Fitting an antibody to a bacterial cupin

A surface that mixes oily side chains with charges is hard to cover. Burying nonpolar groups is favorable, but polar groups stripped of water need new partners. The target, a bacterial cupin type-2 domain-containing protein, poses this problem with phenylalanines and isoleucines among acids, bases and histidines. All structures and binding effects here are model predictions, and experiments might show something different.

Target: MGFWNLSTLKLENFRPGIMSKAEFGENLIMVCMEIDANHEDTGHKHAFDQCGIVLEGQIEMFIGGNSRLLNPNETYFIPSGEQHGWKTANTSVKLLDISLKQPQK

Starting antibody Fv: VH: QVQLVQSGAEVKKPGSSVKVSCKASGGTFSDSAFSWVRQAPGQGLEYLGYIIVKRGITNYNEKFKGRVTITADKSTSTAYMELSSLRSEDTAVYYCARDSDPDTPFFSDEEVWGQGTMVTVSS VL: DVVMTQSPLSLPVTLGQPASISCRSSQSADASPGFFILNWFQQRPGQSPRRLIYKISDRDSGVPDRFSGSGSGTDFTLKISRVEAEDVGVYYCMQIFYFEVTFGQGTKLEIK

Folding the sequences together gives this model.
Amino acid sequence: MGFWNLSTLKLENFRPGIMSKAEFGENLIMVCMEIDANHEDTGHKHAFDQCGIVLEGQIEMFIGGNSRLLNPNETYFIPSGEQHGWKTANTSVKLLDISLKQPQK
Amino acid sequence: QVQLVQSGAEVKKPGSSVKVSCKASGGTFSDSAFSWVRQAPGQGLEYLGYIIVKRGITNYNEKFKGRVTITADKSTSTAYMELSSLRSEDTAVYYCARDSDPDTPFFSDEEVWGQGTMVTVSS
Amino acid sequence: DVVMTQSPLSLPVTLGQPASISCRSSQSADASPGFFILNWFQQRPGQSPRRLIYKISDRDSGVPDRFSGSGSGTDFTLKISRVEAEDVGVYYCMQIFYFEVTFGQGTKLEIK
């Protein structure tokens, strides 16, 4: 399906505390996800670019040495190879996230 | 009920190619992702790649990049895996697997496997 | 590259006793907003693989409820509450991290 209505999109259980819907393309993955409060990722990195936008709620995100609390309509861009992580505090967050496929050739 | 039937065993010389077929019956072929996995004698499972049939989207294990090609023929409900420049270490049983999710591979509520195809590479 | 490490590699079990198989990933499943799936497969002697568990804990249709999957972060577990003779075989975990798909090396379950 080439069009999403983010307000009505049906998210499914992905893992404890996380609901999601993903669409695989040839060159990217598009994911809408909802992360419960009091969740965190202490940090990781990967060899592809990733970006996203907060739709609802808040999330604290760090990219390299920089940290920011993101509100709705605020975005993030994680360059390939950059250490990053995130956490939710007392509210859940809803995100739209896009990750690029590493070129195969 | 979906069933997958693979082509028969093959013996190949080094440097040649092999194309294994995986014919699906039942279900809707275009609403499928097909994965290919191999198992060398006495060894574990090794992922080769997949195809999402509806959009023709492929993904390949980087170890086999340039040697593996995965295709699907909707008119015959058949998925194919072709491996070129064969070496003796490519001797393995090659499996296809089908997932019934047209949007995302690997986490459909139904997954079935073919019977496997033995490919032997020897001089 | 993602590395999946299973333990134990060989698991002799008395009939009717529980069994536990661990799988550790070099890549954290908590990499949200990321994409991560972990599945478990069974291969009985002389047969094709069969998926048992997908999305960490969801049981495939027709899989007995004595099989369960759990885990988070880098550590995942397949449990069999009471081993039966038909459970003999090799068990594999498989991780999907975005476009990278990786199997563990397998755990051979035997009845002693």

Numbering is sequential along each chain. Antibody residues are marked heavy-chain or light-chain, and the residues they contact belong to the target. CDRs are the antibody's binding loops. Each mutant is made from and compared with the baseline, the best design so far.

1. Q: What do heavy-chain p.Asp103Glu and light-chain p.Asp30Leu do? A: Predicted binding is about the same, so the baseline stays. In CDR-H3, the longer acid keeps the salt bridge to target Lys21 but comes near the like-charged Glu23. In CDR-L1, leucine only grazes the target around Arg15 and Asp41, as aspartate does.

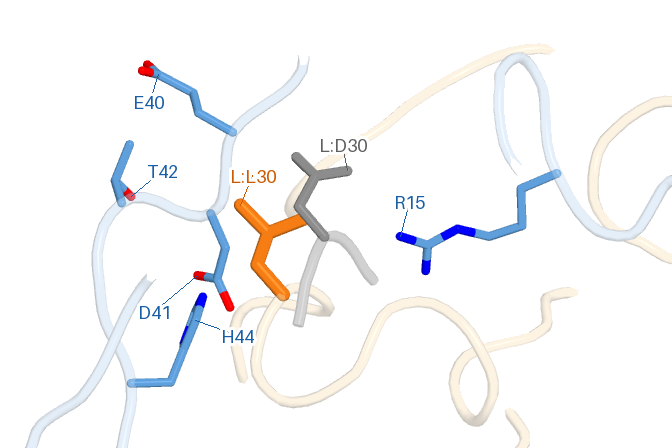
Light-chain p.Asp30Leu near target Arg15, Asp41 and His44, with the old side chain gray, the new one orange and target residues blue. These views use one predicted model apiece and draw its polar contacts as dashes; the text goes by what most predictions agree on, which may be fewer bonds.

2. Q: How do light-chain p.Asp30Lys and p.Phe36Tyr fare? A: The model sees little change, and neither is kept. Within CDR-L1, lysine makes scant contact, while tyrosine turns a glancing touch on target Arg15 into packing and a hydrogen bond. The loop's backbone gains bonds to Asp41, but other bonds to Arg15 and Gln50 disappear, suggesting an even trade.

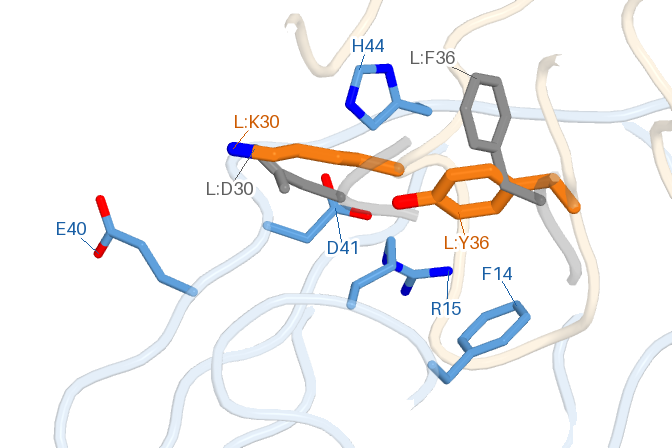
Light-chain p.Asp30Lys and p.Phe36Tyr near target Phe14, Arg15 and Asp41.

3. Q: What follows from heavy-chain p.Asp101Asn and p.Asp103Asn? A: The pair is predicted to stabilize the complex and enters the baseline. Heavy-chain position 103 exchanges its Lys21 salt bridge for packing against Glu23 and a backbone-to-backbone hydrogen bond with Phe24. Heavy-chain Thr104 gains a bond to the Ala22 backbone. Removing negative charge near Glu23 may help, although heavy-chain position 101 could contribute despite having no lasting contact in either form.

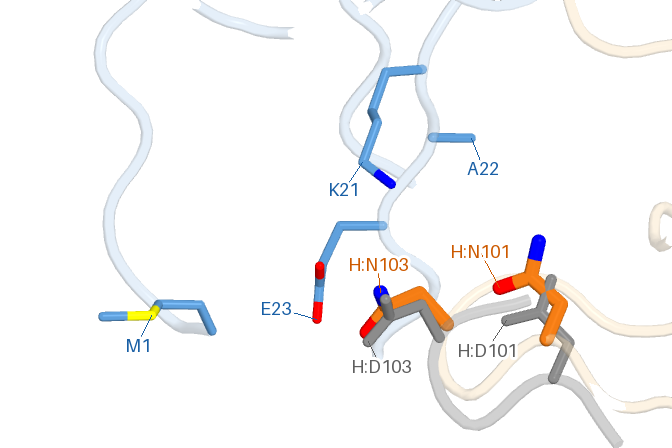
Heavy-chain p.Asp103Asn and p.Asp101Asn with target Lys21, Ala22 and Glu23.

4. Q: What about heavy-chain p.Asn103Glu with p.Phe107Tyr? A: Expected binding is roughly level, and the baseline holds. Glutamate keeps the Phe24 backbone bond, restores the Lys21 salt bridge and bonds to the Met1 backbone, but stops packing against Glu23. Tyrosine, also in CDR-H3, stays against Phe14 and trades Glu12 packing for hydrogen bonds to Ser20. The added polar contacts may only repay the cost of shedding water.

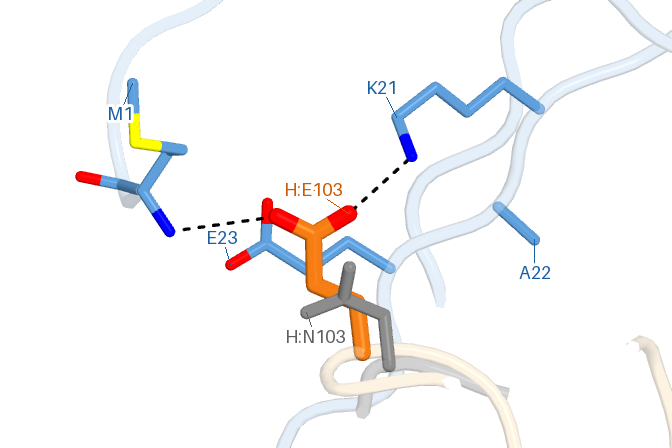
Heavy-chain p.Asn103Glu beside target Met1, Lys21 and Glu23.

5. Q: How do heavy-chain p.Asn103Thr and light-chain p.Phe36Ser compare? A: They give a predicted gain, and both carry forward. Threonine preserves the Glu23 and Phe24 contacts, and serine, like phenylalanine, only brushes Phe14 and Arg15. Elsewhere, light-chain Asp30 forms a salt bridge with Arg15 and heavy-chain Phe107 meets Phe24, while light-chain Phe35 and Phe97 lose some packing. The benefit may come from the loops settling differently.

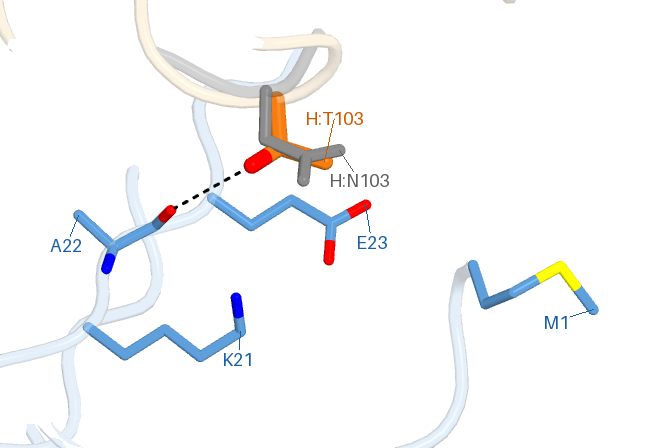
Heavy-chain p.Asn103Thr beside target Lys21, Ala22 and Glu23.

6. Q: What happens with heavy-chain p.Arg55Tyr and light-chain p.Ile56Gln? A: Computed binding hardly moves, so the baseline remains. In CDR-H2, tyrosine gives up the Glu23 salt bridge and rests against Met1. In CDR-L2, glutamine largely withdraws from Arg15. New contacts, including a bond from light-chain Gln27 to the Lys45 backbone, may offset these losses.

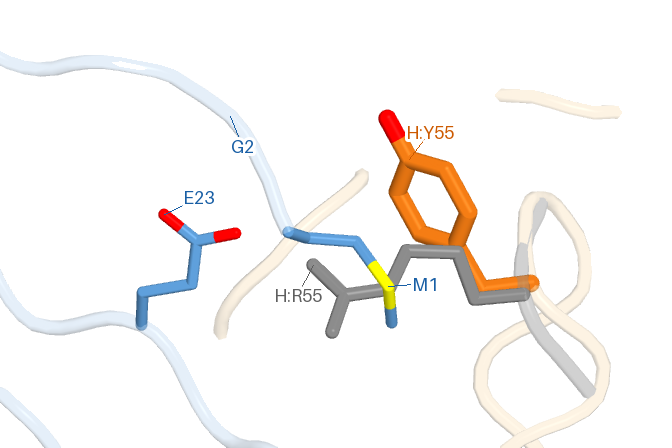
Heavy-chain p.Arg55Tyr with target Met1, Gly2 and Glu23.

7. Q: What if light-chain p.Ile56Gln is paired with light-chain p.Phe99Trp? A: This mutant is expected to be a stronger binder and becomes the baseline. Glutamine again loosens the Arg15 contact. In CDR-L3, the larger ring keeps Leu28, Ile29 and Lys101 and adds Asn27, Ser99 and Leu100. The CDR-L1 backbone also gains bonds to Trp86 and Gln50 while losing one to Arg15. Broader packing is a plausible cause, but neither mutation is tested alone.

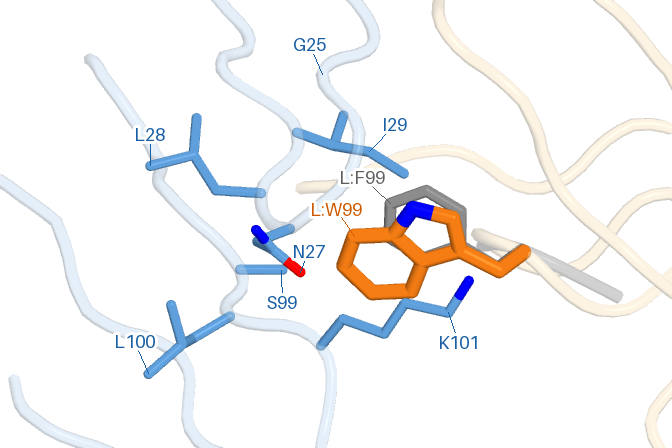
Light-chain p.Phe99Trp among target Asn27, Leu28, Ile29 and Lys101.

8. Q: What comes of heavy-chain p.Ala33Ser and light-chain p.Trp99Phe? A: The mutant is predicted to bind more tightly, and both mutations are kept. The restored phenylalanine lies along target Phe24 through Ile29 and against Lys101, leaving Ser99 and Leu100. Neither alanine nor serine in CDR-H1 touches the target consistently, so any effect there is probably indirect. Tryptophan's extra bulk appears unnecessary.

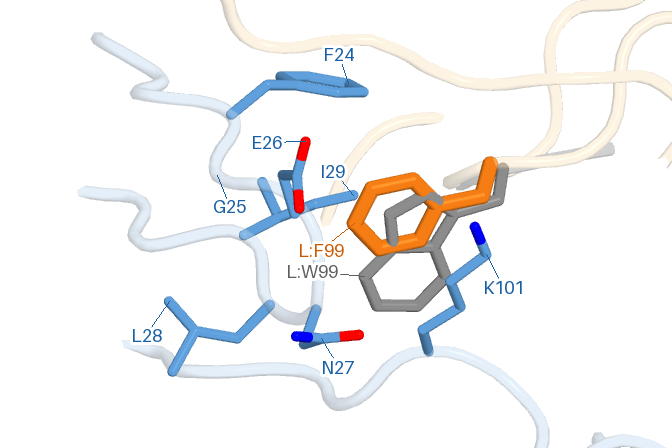
Light-chain p.Trp99Phe among target Phe24, Glu26, Ile29 and Lys101.

9. Q: What do heavy-chain p.Thr103Trp and light-chain p.Phe35Asp do? A: By the model, this mutant is far less likely to bind, and it is dropped. In the baseline, the threonine bonds to the Ala22 and Phe24 backbones, and the CDR-L1 phenylalanine lies against Phe14, Ala22 and Phe24. The mutant cannot be placed reliably, so its contacts are unknown. Crowding by tryptophan or a charge on that oily patch could be responsible.

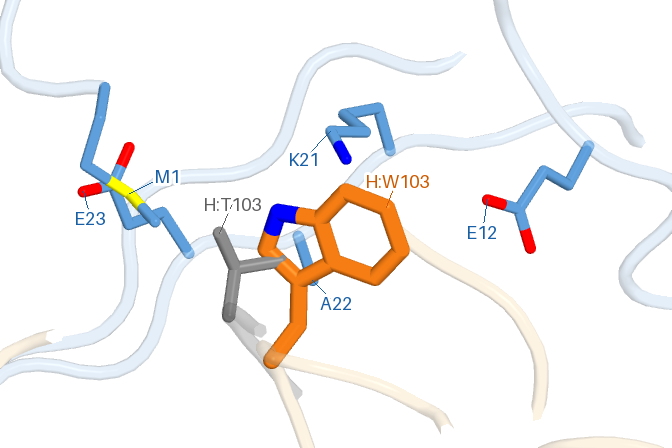
Heavy-chain p.Thr103Trp laid onto the baseline pose, with target Lys21, Ala22 and Glu23.

10. Q: How do heavy-chain p.Arg55Ser and light-chain p.Phe99Pro fare? A: The predicted loss is large, and the baseline stands. The original residues supply the Glu23 salt bridge and the packing along Phe24 through Ile29. No dependable arrangement emerges for the mutant. Serine has no charge, and proline lacks an aromatic face and constrains the backbone, so either could contribute.

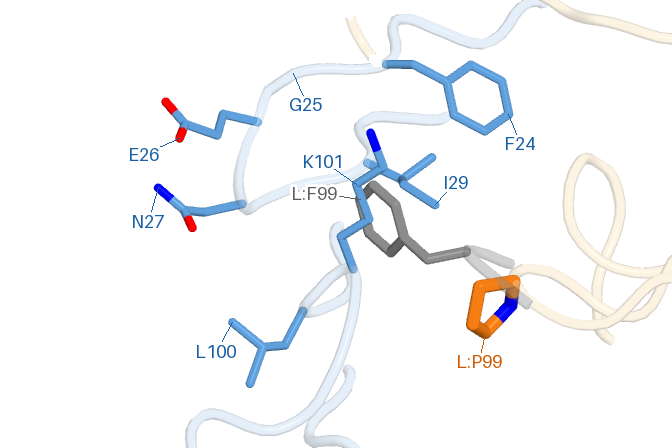
Light-chain p.Phe99Pro with target Phe24, Glu26, Ile29 and Lys101.

11. Q: What about heavy-chain p.Arg55His and p.Thr103Asp? A: The pair is predicted to destabilize the complex and is set aside. Histidine loses the Glu23 salt bridge and merely skims Met1. Aspartate pairs with Lys21, but forfeits the Ala22 backbone bond and sits close to Glu23. That target acid thus loses a positive partner and gains a negative neighbor, a likely source of the penalty.

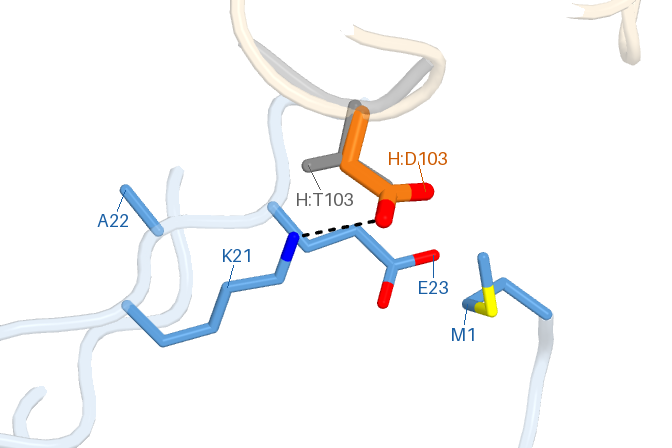
Heavy-chain p.Thr103Asp beside target Lys21, Ala22 and Glu23.

12. Q: What follows from heavy-chain p.Arg55Lys and light-chain p.Phe99Met? A: A much weaker binder is expected, so neither is retained. Lysine preserves the Glu23 salt bridge. Methionine still reaches Phe24, Leu28, Ile29 and Lys101, but loses Gly25, Glu26 and Asn27, and light-chain Ser36 loses its backbone bond to Arg15. A flexible chain may cover this stretch less well than a flat ring, though lysine could share the blame.

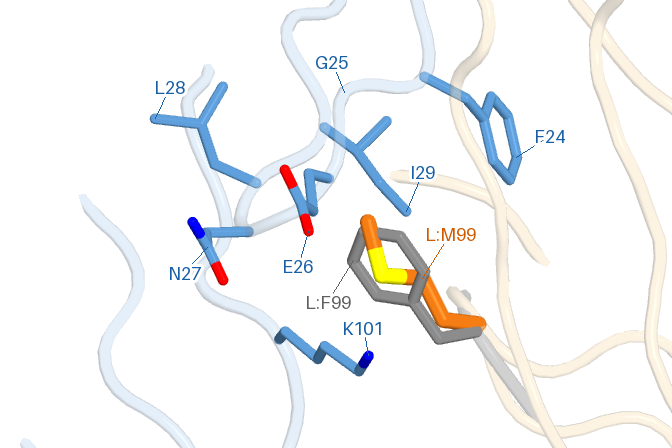
Light-chain p.Phe99Met among target Phe24, Gly25, Glu26 and Ile29.

13. Q: How do light-chain p.Pro33Ser and p.Gly34Lys compare? A: The mutant is predicted to bind more weakly, leaving the baseline in place. Serine loses proline's packing against Leu95 and Asp97 and its backbone bond to Gln50. Lysine packs against Val31, Met33, Leu95 and Asp97, whereas glycine makes little contact, and light-chain Asp30 ends up near the like-charged Asp41. Proline's rigidity and glycine's backbone freedom may both help shape CDR-L1.

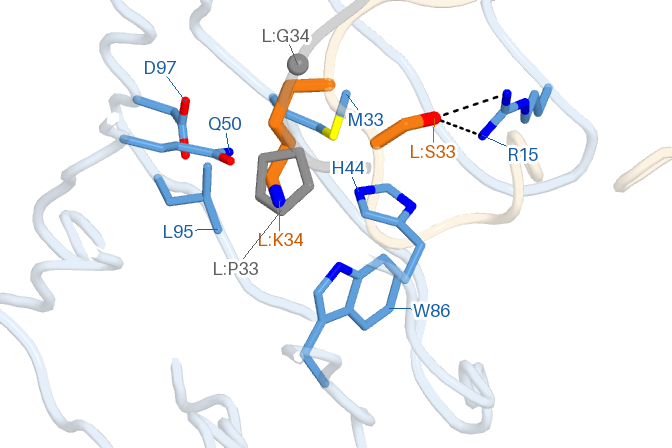
Light-chain p.Gly34Lys and p.Pro33Ser with target Met33, Gln50, Leu95 and Asp97.

14. Q: What happens with heavy-chain p.Thr104Phe and light-chain p.Ser32Ile? A: They bring a large predicted loss and are not carried forward. Phenylalanine lies against Ala22 and Phe24 but lacks threonine's hydrogen bond to the Ala22 backbone. Isoleucine keeps the Trp86 contacts and adds Ile18 and Met33, while the backbone bond to Asp41 goes. Extra nonpolar contact seems a poor substitute for the fit of these small polar residues.

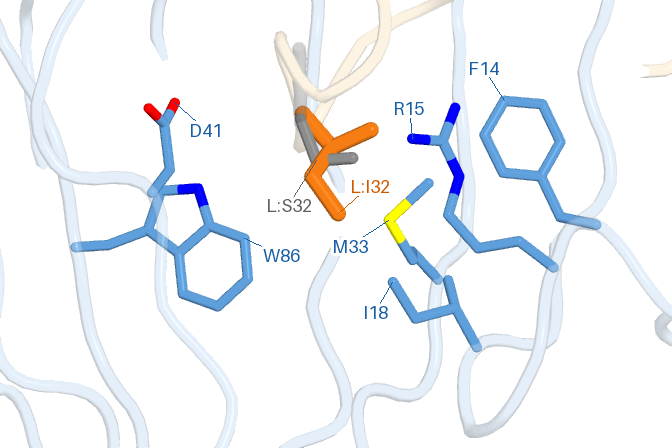
Light-chain p.Ser32Ile among target Ile18, Met33, Asp41 and Trp86.

15. Q: What comes of light-chain p.Pro33Asp and p.Phe35Met? A: They are predicted to destabilize the complex greatly, and the baseline is unchanged. Aspartate hydrogen-bonds to His44 and Gln50 but abandons the packing against Leu95 and Asp97. Methionine keeps Ala22 and Phe24 and shifts from Phe14 to Ile29 and Val31. The backbone bond from light-chain Ser32 to Trp86 also breaks. Burying an acid and removing two rings may cost more than the new contacts return.

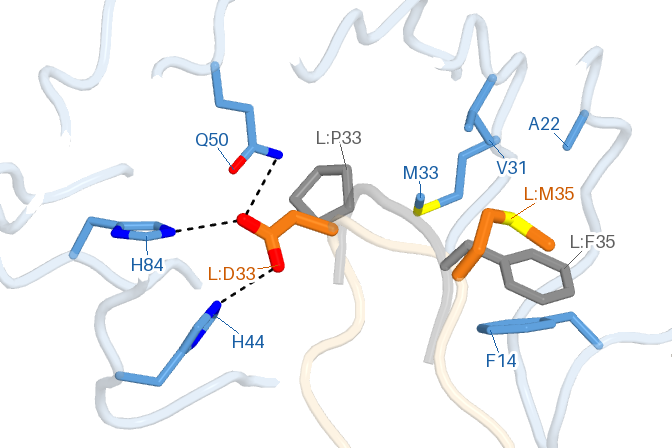
Light-chain p.Pro33Asp and p.Phe35Met with target Phe14, Val31, His44 and Gln50.

16. Q: What do heavy-chain p.Tyr50Val and p.Thr103Glu do? A: Binding is predicted to be far weaker, and both are dropped. In CDR-H2, valine loses tyrosine's faint touch on Phe24. Glutamate gains the Lys21 salt bridge at the expense of the Ala22 bond and Glu23 packing. Light-chain Phe99 also loses contact with Phe24 and Glu26. Since glutamate is tolerated in mutants 1 and 4, the tyrosine may matter as a support for neighboring side chains.

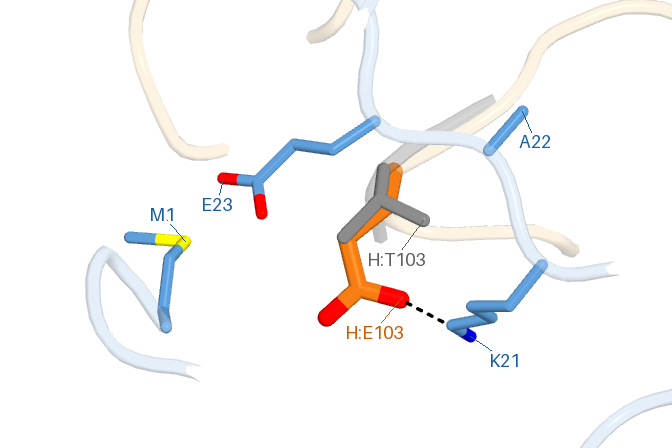
Heavy-chain p.Thr103Glu beside target Lys21, Ala22 and Glu23.

Mutant 8 ranks highest in the series. It is predicted to bind far more tightly than the start, with a confidently modelled interface. Relative to the start, it carries heavy-chain p.Ala33Ser, p.Asp101Asn and p.Asp103Thr, and light-chain p.Phe36Ser and p.Ile56Gln.

Final antibody Fv: VH: QVQLVQSGAEVKKPGSSVKVSCKASGGTFSDSSFSWVRQAPGQGLEYLGYIIVKRGITNYNEKFKGRVTITADKSTSTAYMELSSLRSEDTAVYYCARDSNPTTPFFSDEEVWGQGTMVTVSS VL: DVVMTQSPLSLPVTLGQPASISCRSSQSADASPGFSILNWFQQRPGQSPRRLIYKQSDRDSGVPDRFSGSGSGTDFTLKISRVEAEDVGVYYCMQIFYFEVTFGQGTKLEIK

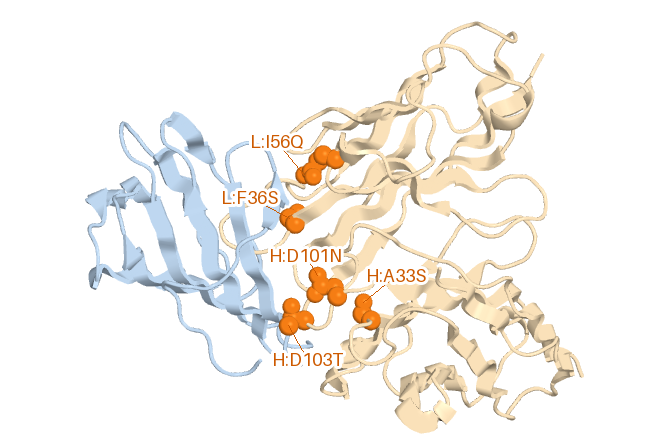
The final complex, with the target pale blue, the antibody pale orange and side chains that differ from the start as orange spheres.

The predictions favor aromatic rings over this target's nonpolar patches: light-chain Phe35 against Phe14, Ala22 and Phe24, light-chain Phe97 and Tyr98 around Phe48, and light-chain Phe99 along Phe24 through Ile29, with tryptophan also accommodated at that last position. They favor small, neutral, polar residues at heavy-chain positions 103 and 104, where threonines bond to the backbone of a target strand. Light-chain Ser32, Pro33 and Gly34 appear to suit the space by Trp86, Gln50 and Leu95. Heavy-chain Arg55 pairs with Glu23, although one mutant does without that bridge at little predicted cost.

The predictions disfavor mutants that replace light-chain Phe35 or Phe99 with nonaromatic residues, add bulk or charge at light-chain positions 32 to 34, put large rings at heavy-chain positions 103 or 104, or shrink heavy-chain Tyr50. A salt bridge to target Lys21 brings no evident advantage. Because every mutant changes two residues, each single-position preference remains an inference.